A binder for this site has to suit mixed chemistry: oily and aromatic side chains lie among charged ones, across both helices and loops. Burying a greasy surface can pay, but burying a polar group without a partner has a cost. The target is a LuxR-family regulatory protein from Thermoflexibacter ruber, possibly just one domain of it, and the binder is a nanobody. Every structure and binding effect described here comes from computer prediction, not from the bench.

Target sequence: MKYLELTREEIHIFKILVENPTKTNEEIGAELIRSPHTIAAHVRSILSKLDLKSRYELLSYALKNGLYAVKGKSGEASGEWSGI

Starting nanobody: QVQLVESGGGSVQAGGSLRLSCAASGYTHSIVRMGWFRQAPGKEREGVAALNLLFDTTYYADSVKGRFTVSLDNAKNTVYLQMNSLKPEDTALYYCAAARMTIRPGGPTFIPLYWGQGTQVTVSA

In silico complex, binder last:
């Protein structure tokens, strides 16, 4: 079984979309100085690697997997290191 | 290749404070998590504190919560562990660790790929 990793650009776009789920490819492209077409290609690659069907699943993916916490919730002790 | 260099260990009396540092260098762009482990003689290595570099979420072992604080200096690629109200049971070799996010069918995993050399913390009664 092969393990996948996000590239530097994919990590950056993943972060943006988790924190701002409704941001458009045009807005992201303007921020990163990339065409919206290039952003769309990165988003497709992220979704393929994460086995997700829609960019709107990225926030729930991050929440479910303990990568992200909604602002205003207390952080949790330990647990996330258990896979280490 | 990533190198982690710890510093800041030493000896203090119970109730004292120390700040550990872990400076990262090399190809750090895919590191999404850094944190601290410790190992006392005759015990298994245990996780102490961690920082998710992507979203700044922090995690602490129950035994250190409220006493230890992990933080990041982005400009220096350096993670700190501020240890306050130290107890003799905190005596251990403290290791910095860094992980990439690996995508598996069950979700992401954070397996430490890089370890520092360790820095000794000794807390006397």
């Amino acid at each position: 079984m092969k393990y996948l990793e996000l590239t530097r650009e994919e990590i950056h776009i993943f972060k943006i979309l988790v924190e701002n789920p409704t941001k458009t490819n045009e807005e992201i492209g303007a921020e990163l100085i990339r065409s919206p077409h290039t952003i769309a290609a990165h988003v497709r690659s992220i979704l393929s690697k994460l086995d997700l069907k829609s960019r709107y699943e990225l926030l729930s993916y991050a929440l479910k997997n303990g990568l992200y916490a909604v602002k205003g919730k207390s952080g949790e002790a330990s647990g996330e290191w258990s896979g280490i | 290749q990533v190198q982690l260099v710890e510093s800041g260990g030493g000896s203090v009396q119970a109730g004292g404070s120390l700040r550990l540092s872990c400076a990262a260098s090399g190809y750090t762009h895919s590191i999404v998590r850094m944190g601290w482990f410790r190992q006392a003689p005759g015990k298994e290595r245990e996780g102490v504190a961690a920082l998710n570099l992507l979203f700044d979420t922090t995690y602490y072992a129950d035994s250190v919560k409220g006493r230890f604080t992990v933080s990041l200096d982005n400009a220096k690629n350096t993670v700190y562990l501020q240890m306050n109200s130290l107890k003799p049971e905190d005596t251990a070799l403290y290791y910095c660790a860094a992980a990439r996010m690996t995508i598996r069918p069950g979700g992401p995993t954070f397996i430490p790929l890089y370890w520092g050399q360790g820095t000794q913390v000794t807390v006397s009664a």

Numbering runs sequentially along each chain and follows no antibody scheme. Replacements are always in the nanobody, mostly in its binding loops, CDR1 to CDR3. Each round is compared with the parent, the best design so far.

Would ordering Gly35 to Glu with Phe110 to Asn give a better binder? Gly35 in CDR1 grazes target Trp81, and Phe110 in CDR3 rests on target Leu67 and Ile84. No, a worse one is predicted. The variant cannot be placed reliably, perhaps because both replacements bring polar groups to greasy partners.

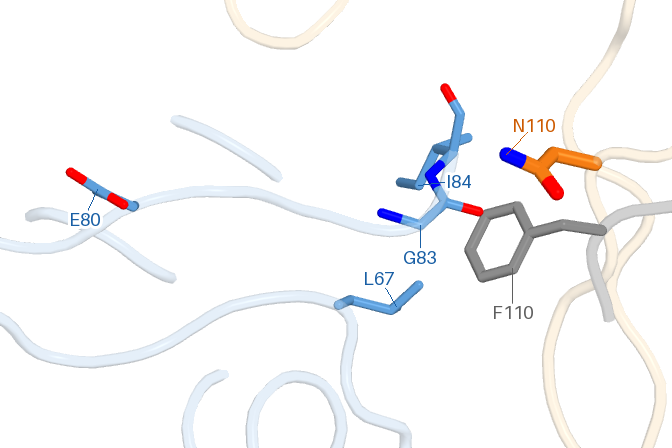
Phe110 to Asn near target Leu67 and Ile84, with the old side chain gray, the new one orange and target residues blue. The close-ups each come from a single predicted structure, whose polar contacts are dashed; the text counts only contacts that most of the models share.

What is the likely effect of Leu54 to Phe with Phe55 to Tyr? Both CDR2 residues contact target Phe14 and Lys15, and Phe55 also reaches target Val18, Glu19, Leu67 and Tyr68. A loss in binding is predicted. No dependable pose emerges, so we can only suspect that this patch lacks room for an extra ring or hydroxyl.

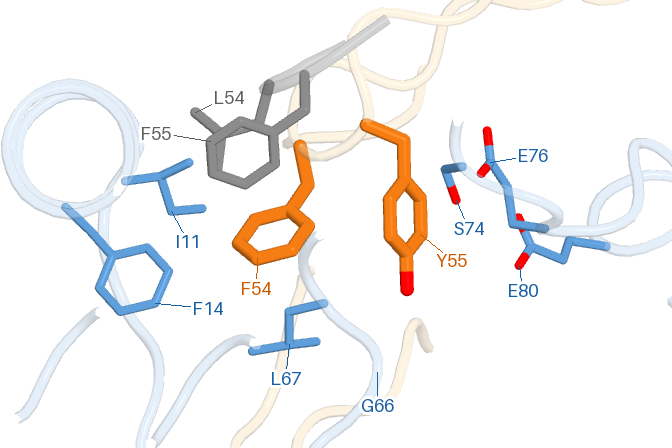
Leu54 to Phe and Phe55 to Tyr near target Ile11, Phe14 and Leu67.

With Ala50 to Ile and Gly107 to Thr, would the nanobody lose grip? Ala50 in CDR2 sits against target Trp81, while Gly107 in CDR3 brushes target Tyr61 and Asn65. Yes, its predicted grip loosens greatly. The arrangement is uncertain, but either branched side chain could crowd a spot where a tiny residue fitted.

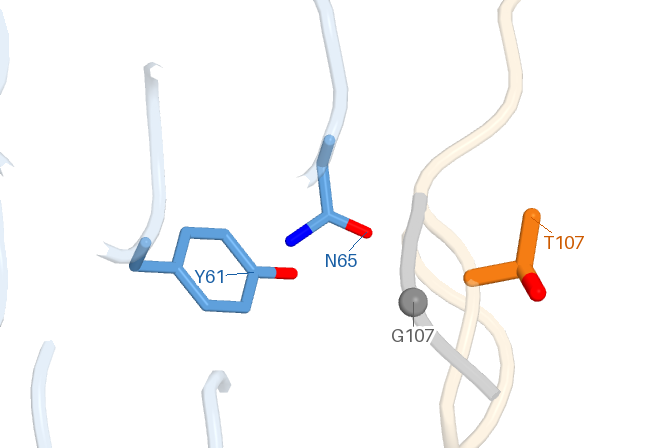
Gly107 to Thr beside target Tyr61 and Asn65.

Does Ser30 to Asn with Thr102 to Phe affect binding? Ser30 in CDR1 skims target Ile11, and Thr102 in CDR3 leans on target Tyr3. It seems to: predicted binding improves, and this becomes the parent. Asn30 hydrogen-bonds to target Glu5, while Phe102 covers both Tyr3 and Glu5. The added polar bond and broader ring surface plausibly outweigh contacts lost elsewhere, though their shares cannot be separated.

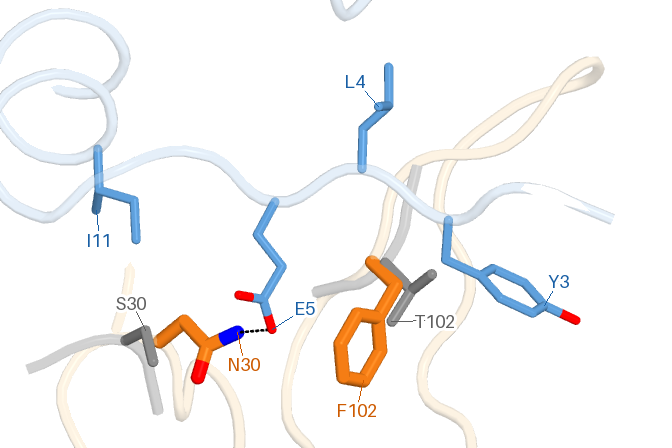
Ser30 to Asn and Thr102 to Phe near target Tyr3, Glu5 and Ile11.

Thr57 to Ile, Ile103 to Val and Pro108 to Ile: keep or toss? Thr57 in CDR2 has no regular partner. In CDR3, Ile103 pairs its backbone with target Leu4 and touches target Leu50, while Pro108 meets target Tyr61, Asn65 and Leu67. Either, as predicted binding is about the same, so the parent stays. Ile57 reaches target Tyr68 and Ala69, Val103 keeps the old contacts, and Ile108 adds a backbone hydrogen bond to Asn65. Losing the salt bridge from binder Asp56 to target Lys15 may offset the gains.

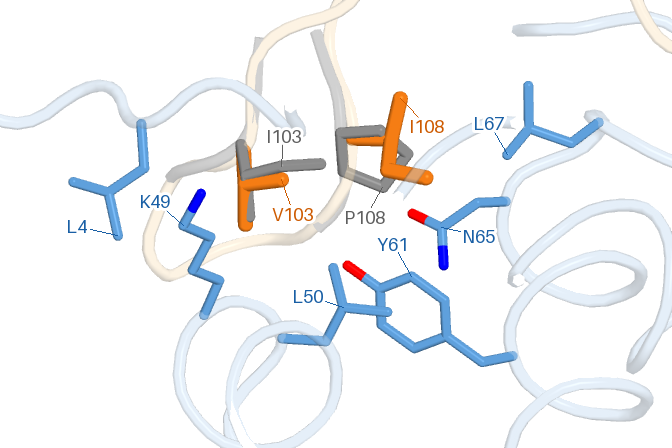
Ile103 to Val and Pro108 to Ile near target Leu4, Leu50, Tyr61 and Leu67.

Would binding be better or worse after Thr57 to Ile, Thr58 to Lys and Pro108 to Leu? Thr57 and Pro108 start as before, and Thr58 lightly touches target Ser74 and Gly75. Better, by prediction, and all three are carried forward. Ile57 lies against target Tyr68, Ala69, Lys71 and Ala77, and the Lys58 backbone pairs with target Gly75 and Ala77. Leu108 keeps proline's partners and bonds through its backbone to target Asn65. Since the previous round also had Ile57 and that bond, the difference may lie in the new backbone pairing, leucine's shape or the retained Ile103.

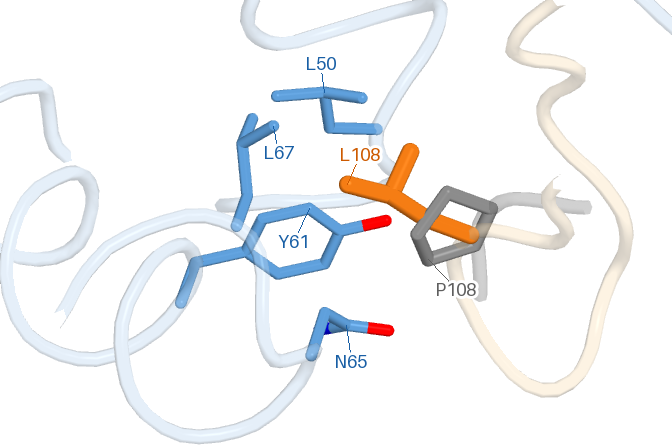
Pro108 to Leu among target Leu50, Tyr61, Asn65 and Leu67.

Would His29 to Glu with Lys58 to Ser make a better binder? His29 in CDR1 hydrogen-bonds to the backbone of target Leu6 and Arg8 and touches target Thr7 and Ile11, while Lys58 makes its backbone pairing. No, a worse one is expected. Glu29 only grazes Arg8 despite their opposite charges, and Ser58 loses the pairing. Apparently even backbone bonds can depend on the side chain attached.

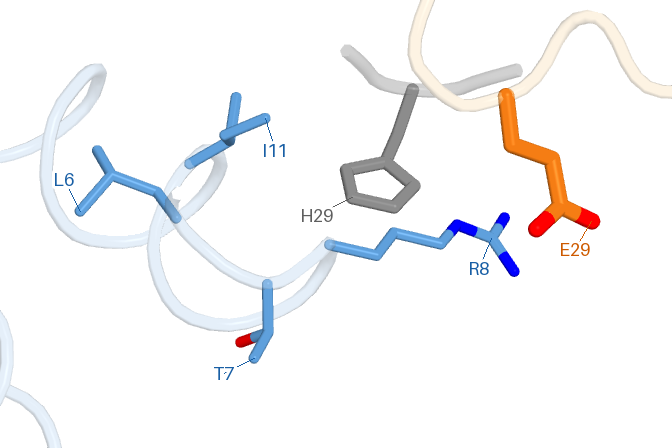
His29 to Glu beside target Leu6, Thr7, Arg8 and Ile11.

What is the likely effect of Val32 to Phe, Ile103 to Gln and Leu108 to His? Val32 in CDR1 skims target Leu67. Ile103 nestles among target Leu4, Glu5, Leu6, Lys49 and Leu50, and Leu108 covers target Tyr61, Asn65 and Leu67. Likely a loss in predicted binding. Phe32 and His108 find no lasting partners, and Gln103 gives up the backbone pairing with Leu4, merely brushing target Lys2 and Tyr3. Polar groups probably suit these largely oily CDR3 sites poorly.

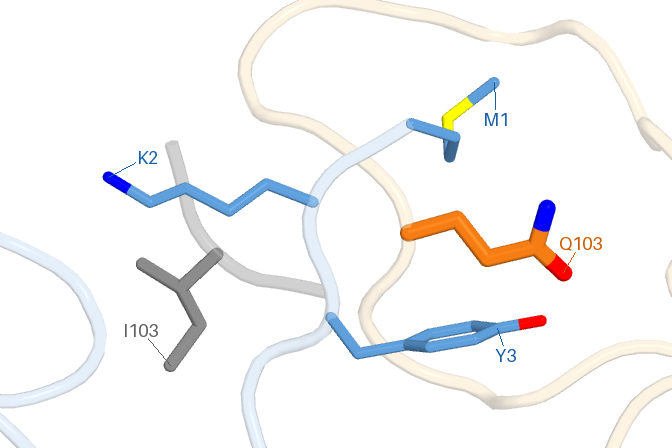
Ile103 to Gln near target Met1, Lys2 and Tyr3, with the old binder laid onto the new pose.

Would Gly107 to Phe with Phe110 to Gln loosen the grip? Gly107 is just within reach of target Tyr61 and Asn65, and Phe110 rests on target Leu67. Yes, the modelled grip loosens. Phe107 gains little, and Gln110 still meets Leu67, but binder Leu108 loses its bond to Asn65. The loop may need glycine's flexibility, or Leu67 may prefer a nonpolar ring.

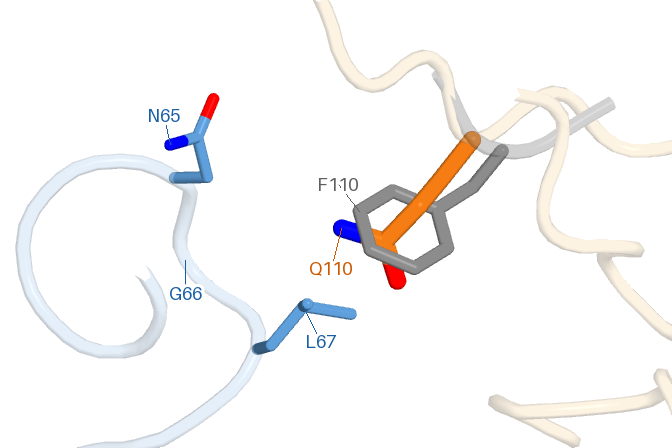
Phe110 to Gln beside target Asn65, Gly66 and Leu67.

Do His29 to Lys, Gly35 to Arg and Gly107 to Leu affect binding? His29 holds the backbone of target Leu6 and Arg8, Gly35 skims target Ile84, and Gly107 brushes target Tyr61 and Asn65. They seem to: predicted binding weakens sharply. There is no trustworthy pose to inspect. Positive charges near Arg8 and oily Ile84 are suspects, as is the loss of the CDR3 glycine.

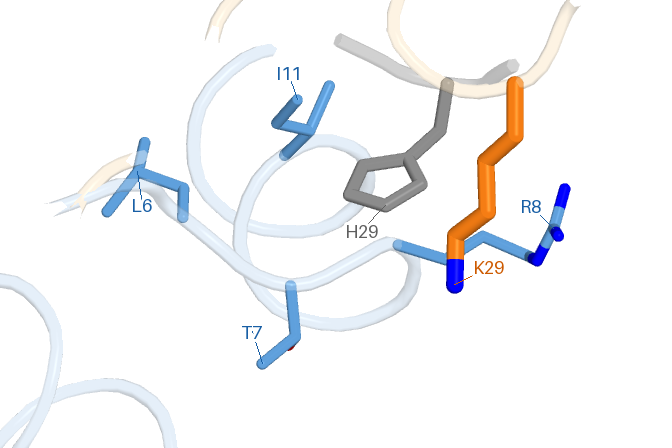
His29 to Lys near target Leu6, Arg8 and Ile11, with the variant laid onto the earlier design's pose.

Phe102 to Asn with Leu108 to Trp: keep or toss? Phe102 spans target Tyr3 and Glu5, and Leu108 sits against target Tyr61, Asn65 and Leu67. Toss, as predicted binding is much worse. Asn102 retains only Tyr3. Trp108 keeps leucine's contacts and adds target Leu50, but binder Met101 leaves Leu67 and binder His29 loses its bond to target Arg8. The bulky ring may displace its neighbours, while asparagine offers less covering surface.

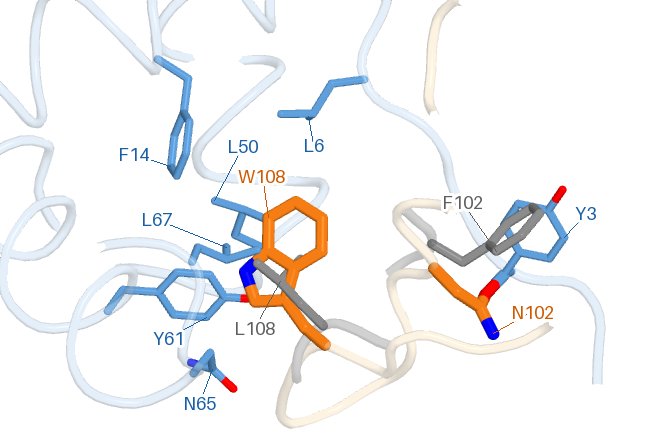
Phe102 to Asn and Leu108 to Trp near target Tyr3, Leu50, Tyr61 and Leu67.

Would binding be better or worse after Asn30 to Arg and Tyr59 to Pro? Asn30 hydrogen-bonds to target Glu5, and Tyr59 in CDR2 lies against target Ala77 and Trp81. Far worse, the prediction suggests. Arg30 forms a salt bridge with Glu5, but Pro59 touches only target Gly79, the pose shifts, and binder His29 loses its bonds to the target backbone. The salt bridge apparently cannot repay that disruption.

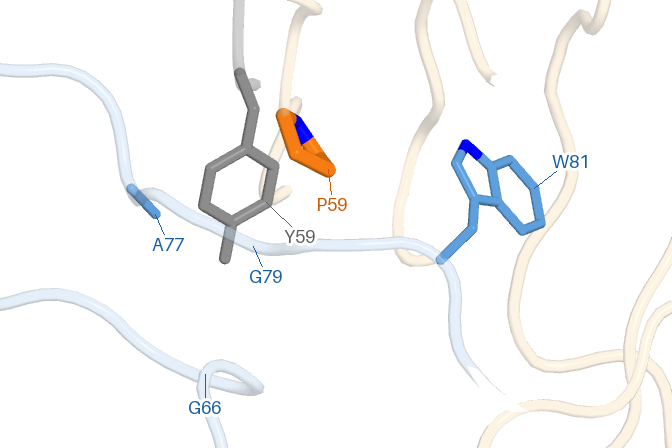
Tyr59 to Pro near target Ala77, Gly79 and Trp81.

Would ordering Arg33 to His with Gly35 to Leu give a better binder? Arg33 in CDR1 hydrogen-bonds to the backbone of target Gly66 and Gly83, while Gly35 hardly reaches target Ile84. Yes, a better one is predicted, and it becomes the parent. His33 gives up those bonds and only brushes Gly66 and Ile84, but Leu35 settles against Ile84, and binder Asp56 gains a backbone bond to target Lys71. An oily match at position 35 would fit the earlier losses with Glu and Arg there, though His33 may contribute too.

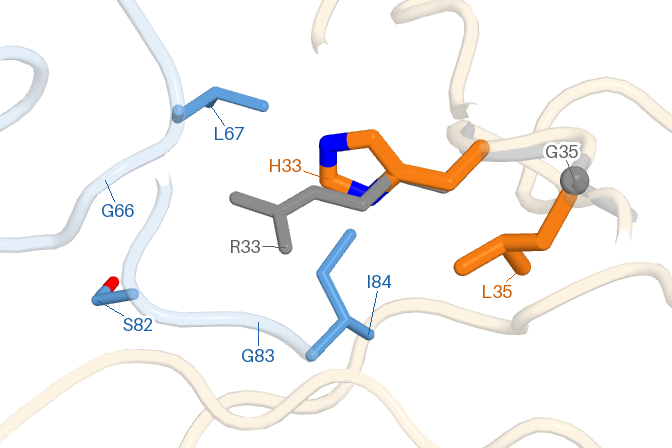
Arg33 to His and Gly35 to Leu near target Gly66, Gly83 and Ile84.

What is the likely effect of Arg100 to Phe with Gly107 to Phe? Arg100 in CDR3 forms a salt bridge with target Glu5, and Gly107 skims target Tyr61 and Asn65. A loss in binding is expected. Phe100 finds no consistent partner, Phe107 just grazes Tyr61, and binder Phe102 slips off Glu5. The variant seems to surrender a charge pair for rings with little to rest on.

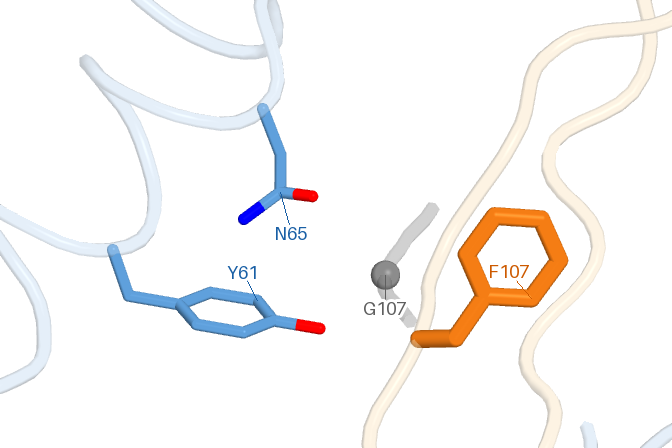
Gly107 to Phe beside target Tyr61 and Asn65.

With Phe55 to Ile and Met101 to Ile, would the nanobody lose grip? Phe55 contacts target Lys15, Val18, Glu19, Leu67 and Tyr68, and Met101 in CDR3 bridges target Ile11 and Leu67. Yes, the predicted grip is much looser. No pose is credible enough to show why, but isoleucine, although oily, has neither the ring's breadth nor methionine's flexible reach.

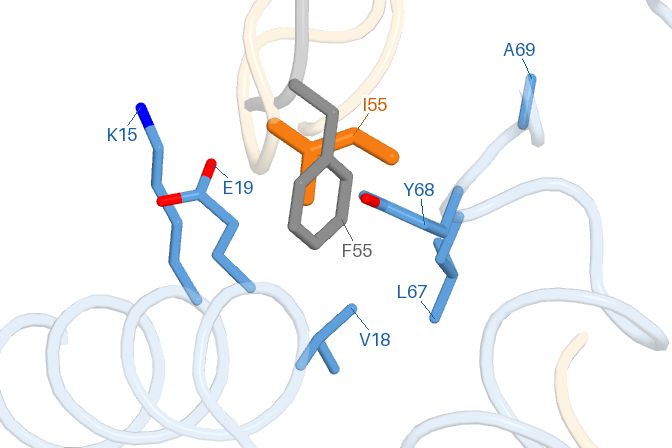
Phe55 to Ile among target Lys15, Val18, Glu19, Leu67 and Tyr68.

Does Phe55 to Tyr with Tyr59 to Leu affect binding? Phe55 occupies that same patch, and Tyr59 lies against target Ala77 and Trp81. It seems to: computed binding weakens greatly. Tyr55 keeps all of phenylalanine's partners, whereas Leu59 loses Trp81, as proline did. That points to the missing ring at 59, although the hydroxyl at 55 may carry a cost the contacts do not show.

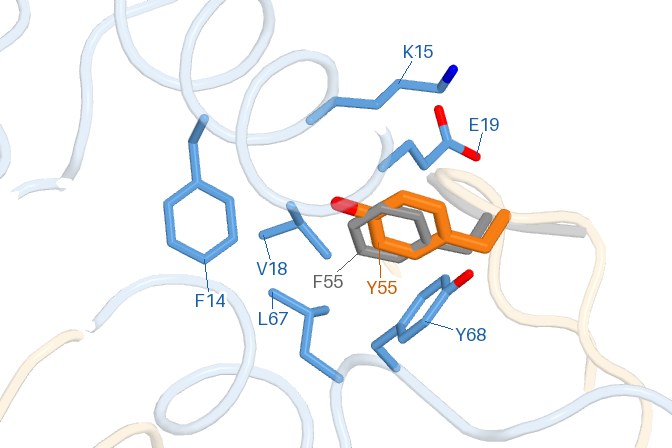
Phe55 to Tyr among target Phe14, Lys15, Val18, Leu67 and Tyr68.

His33 to Asn with Phe110 to Tyr: keep or toss? His33 lightly touches target Gly66 and Ile84, and Phe110 covers target Gly66 and Leu67. Toss, since predicted binding is far worse. Asn33 has no stable partner. Tyr110 keeps Leu67 and hydrogen-bonds to the backbone of target Asn65, but in CDR2, Asn52 loses its bond to target Leu67 and Asp56 its bond to target Lys71. A local gain may have cost the fit of another loop.

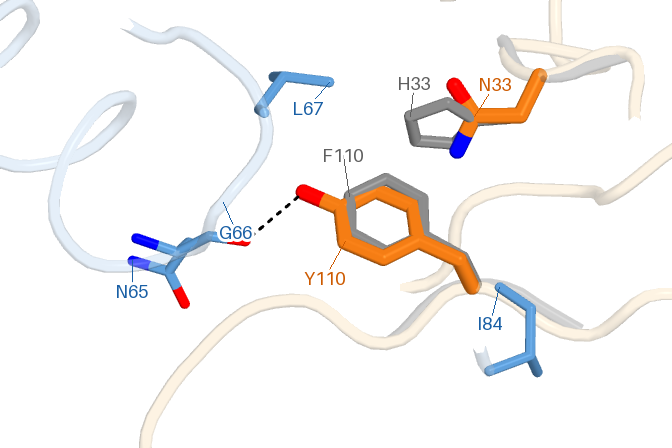
His33 to Asn and Phe110 to Tyr near target Asn65, Gly66, Leu67 and Ile84.

The best design overall is the parent from round thirteen, which carries Asn30, His33, Leu35, Ile57, Lys58, Phe102 and Leu108. It is predicted to bind far better than the starting nanobody, with a confidently modelled interface.

Its sequence: QVQLVESGGGSVQAGGSLRLSCAASGYTHNIVHMLWFRQAPGKEREGVAALNLLFDIKYYADSVKGRFTVSLDNAKNTVYLQMNSLKPEDTALYYCAAARMFIRPGGLTFIPLYWGQGTQVTVSA

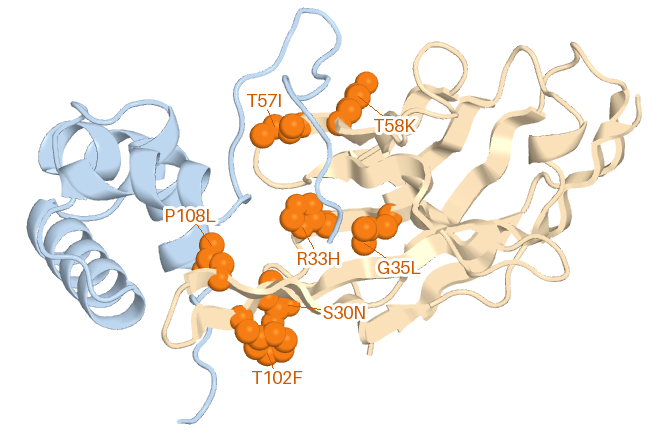
The whole final complex, with the target pale blue, the binder pale orange and the side chains that differ from the start shown as orange spheres.

Because replacements always came in groups, what this target wants at any one position remains an inference. The predictions favor nonpolar cover around target Leu67, supplied by binder Leu54, Phe55, Met101, Leu108 and Phe110. They also favor Leu35 against target Ile84, Ile57 against target Tyr68 and Ala69, and a branched oily residue at 103 against target Leu4 and Leu50. Aromatic rings suit position 59, beside target Trp81, and position 102, beside target Tyr3.

The favored polar contacts are specific: binder His29 to the backbone of target Leu6 and Arg8, binder Asn30 and Arg100 to target Glu5, and backbone pairing from binder Lys58 and Ile103. The predictions favor keeping position 50 small and 107 as glycine, and avoiding charge at 29 and 35, polar groups at 55, 103, 108 and 110, and a large ring at 108. Here, even a new hydrogen bond or salt bridge can come with weaker predicted binding when established contacts give way.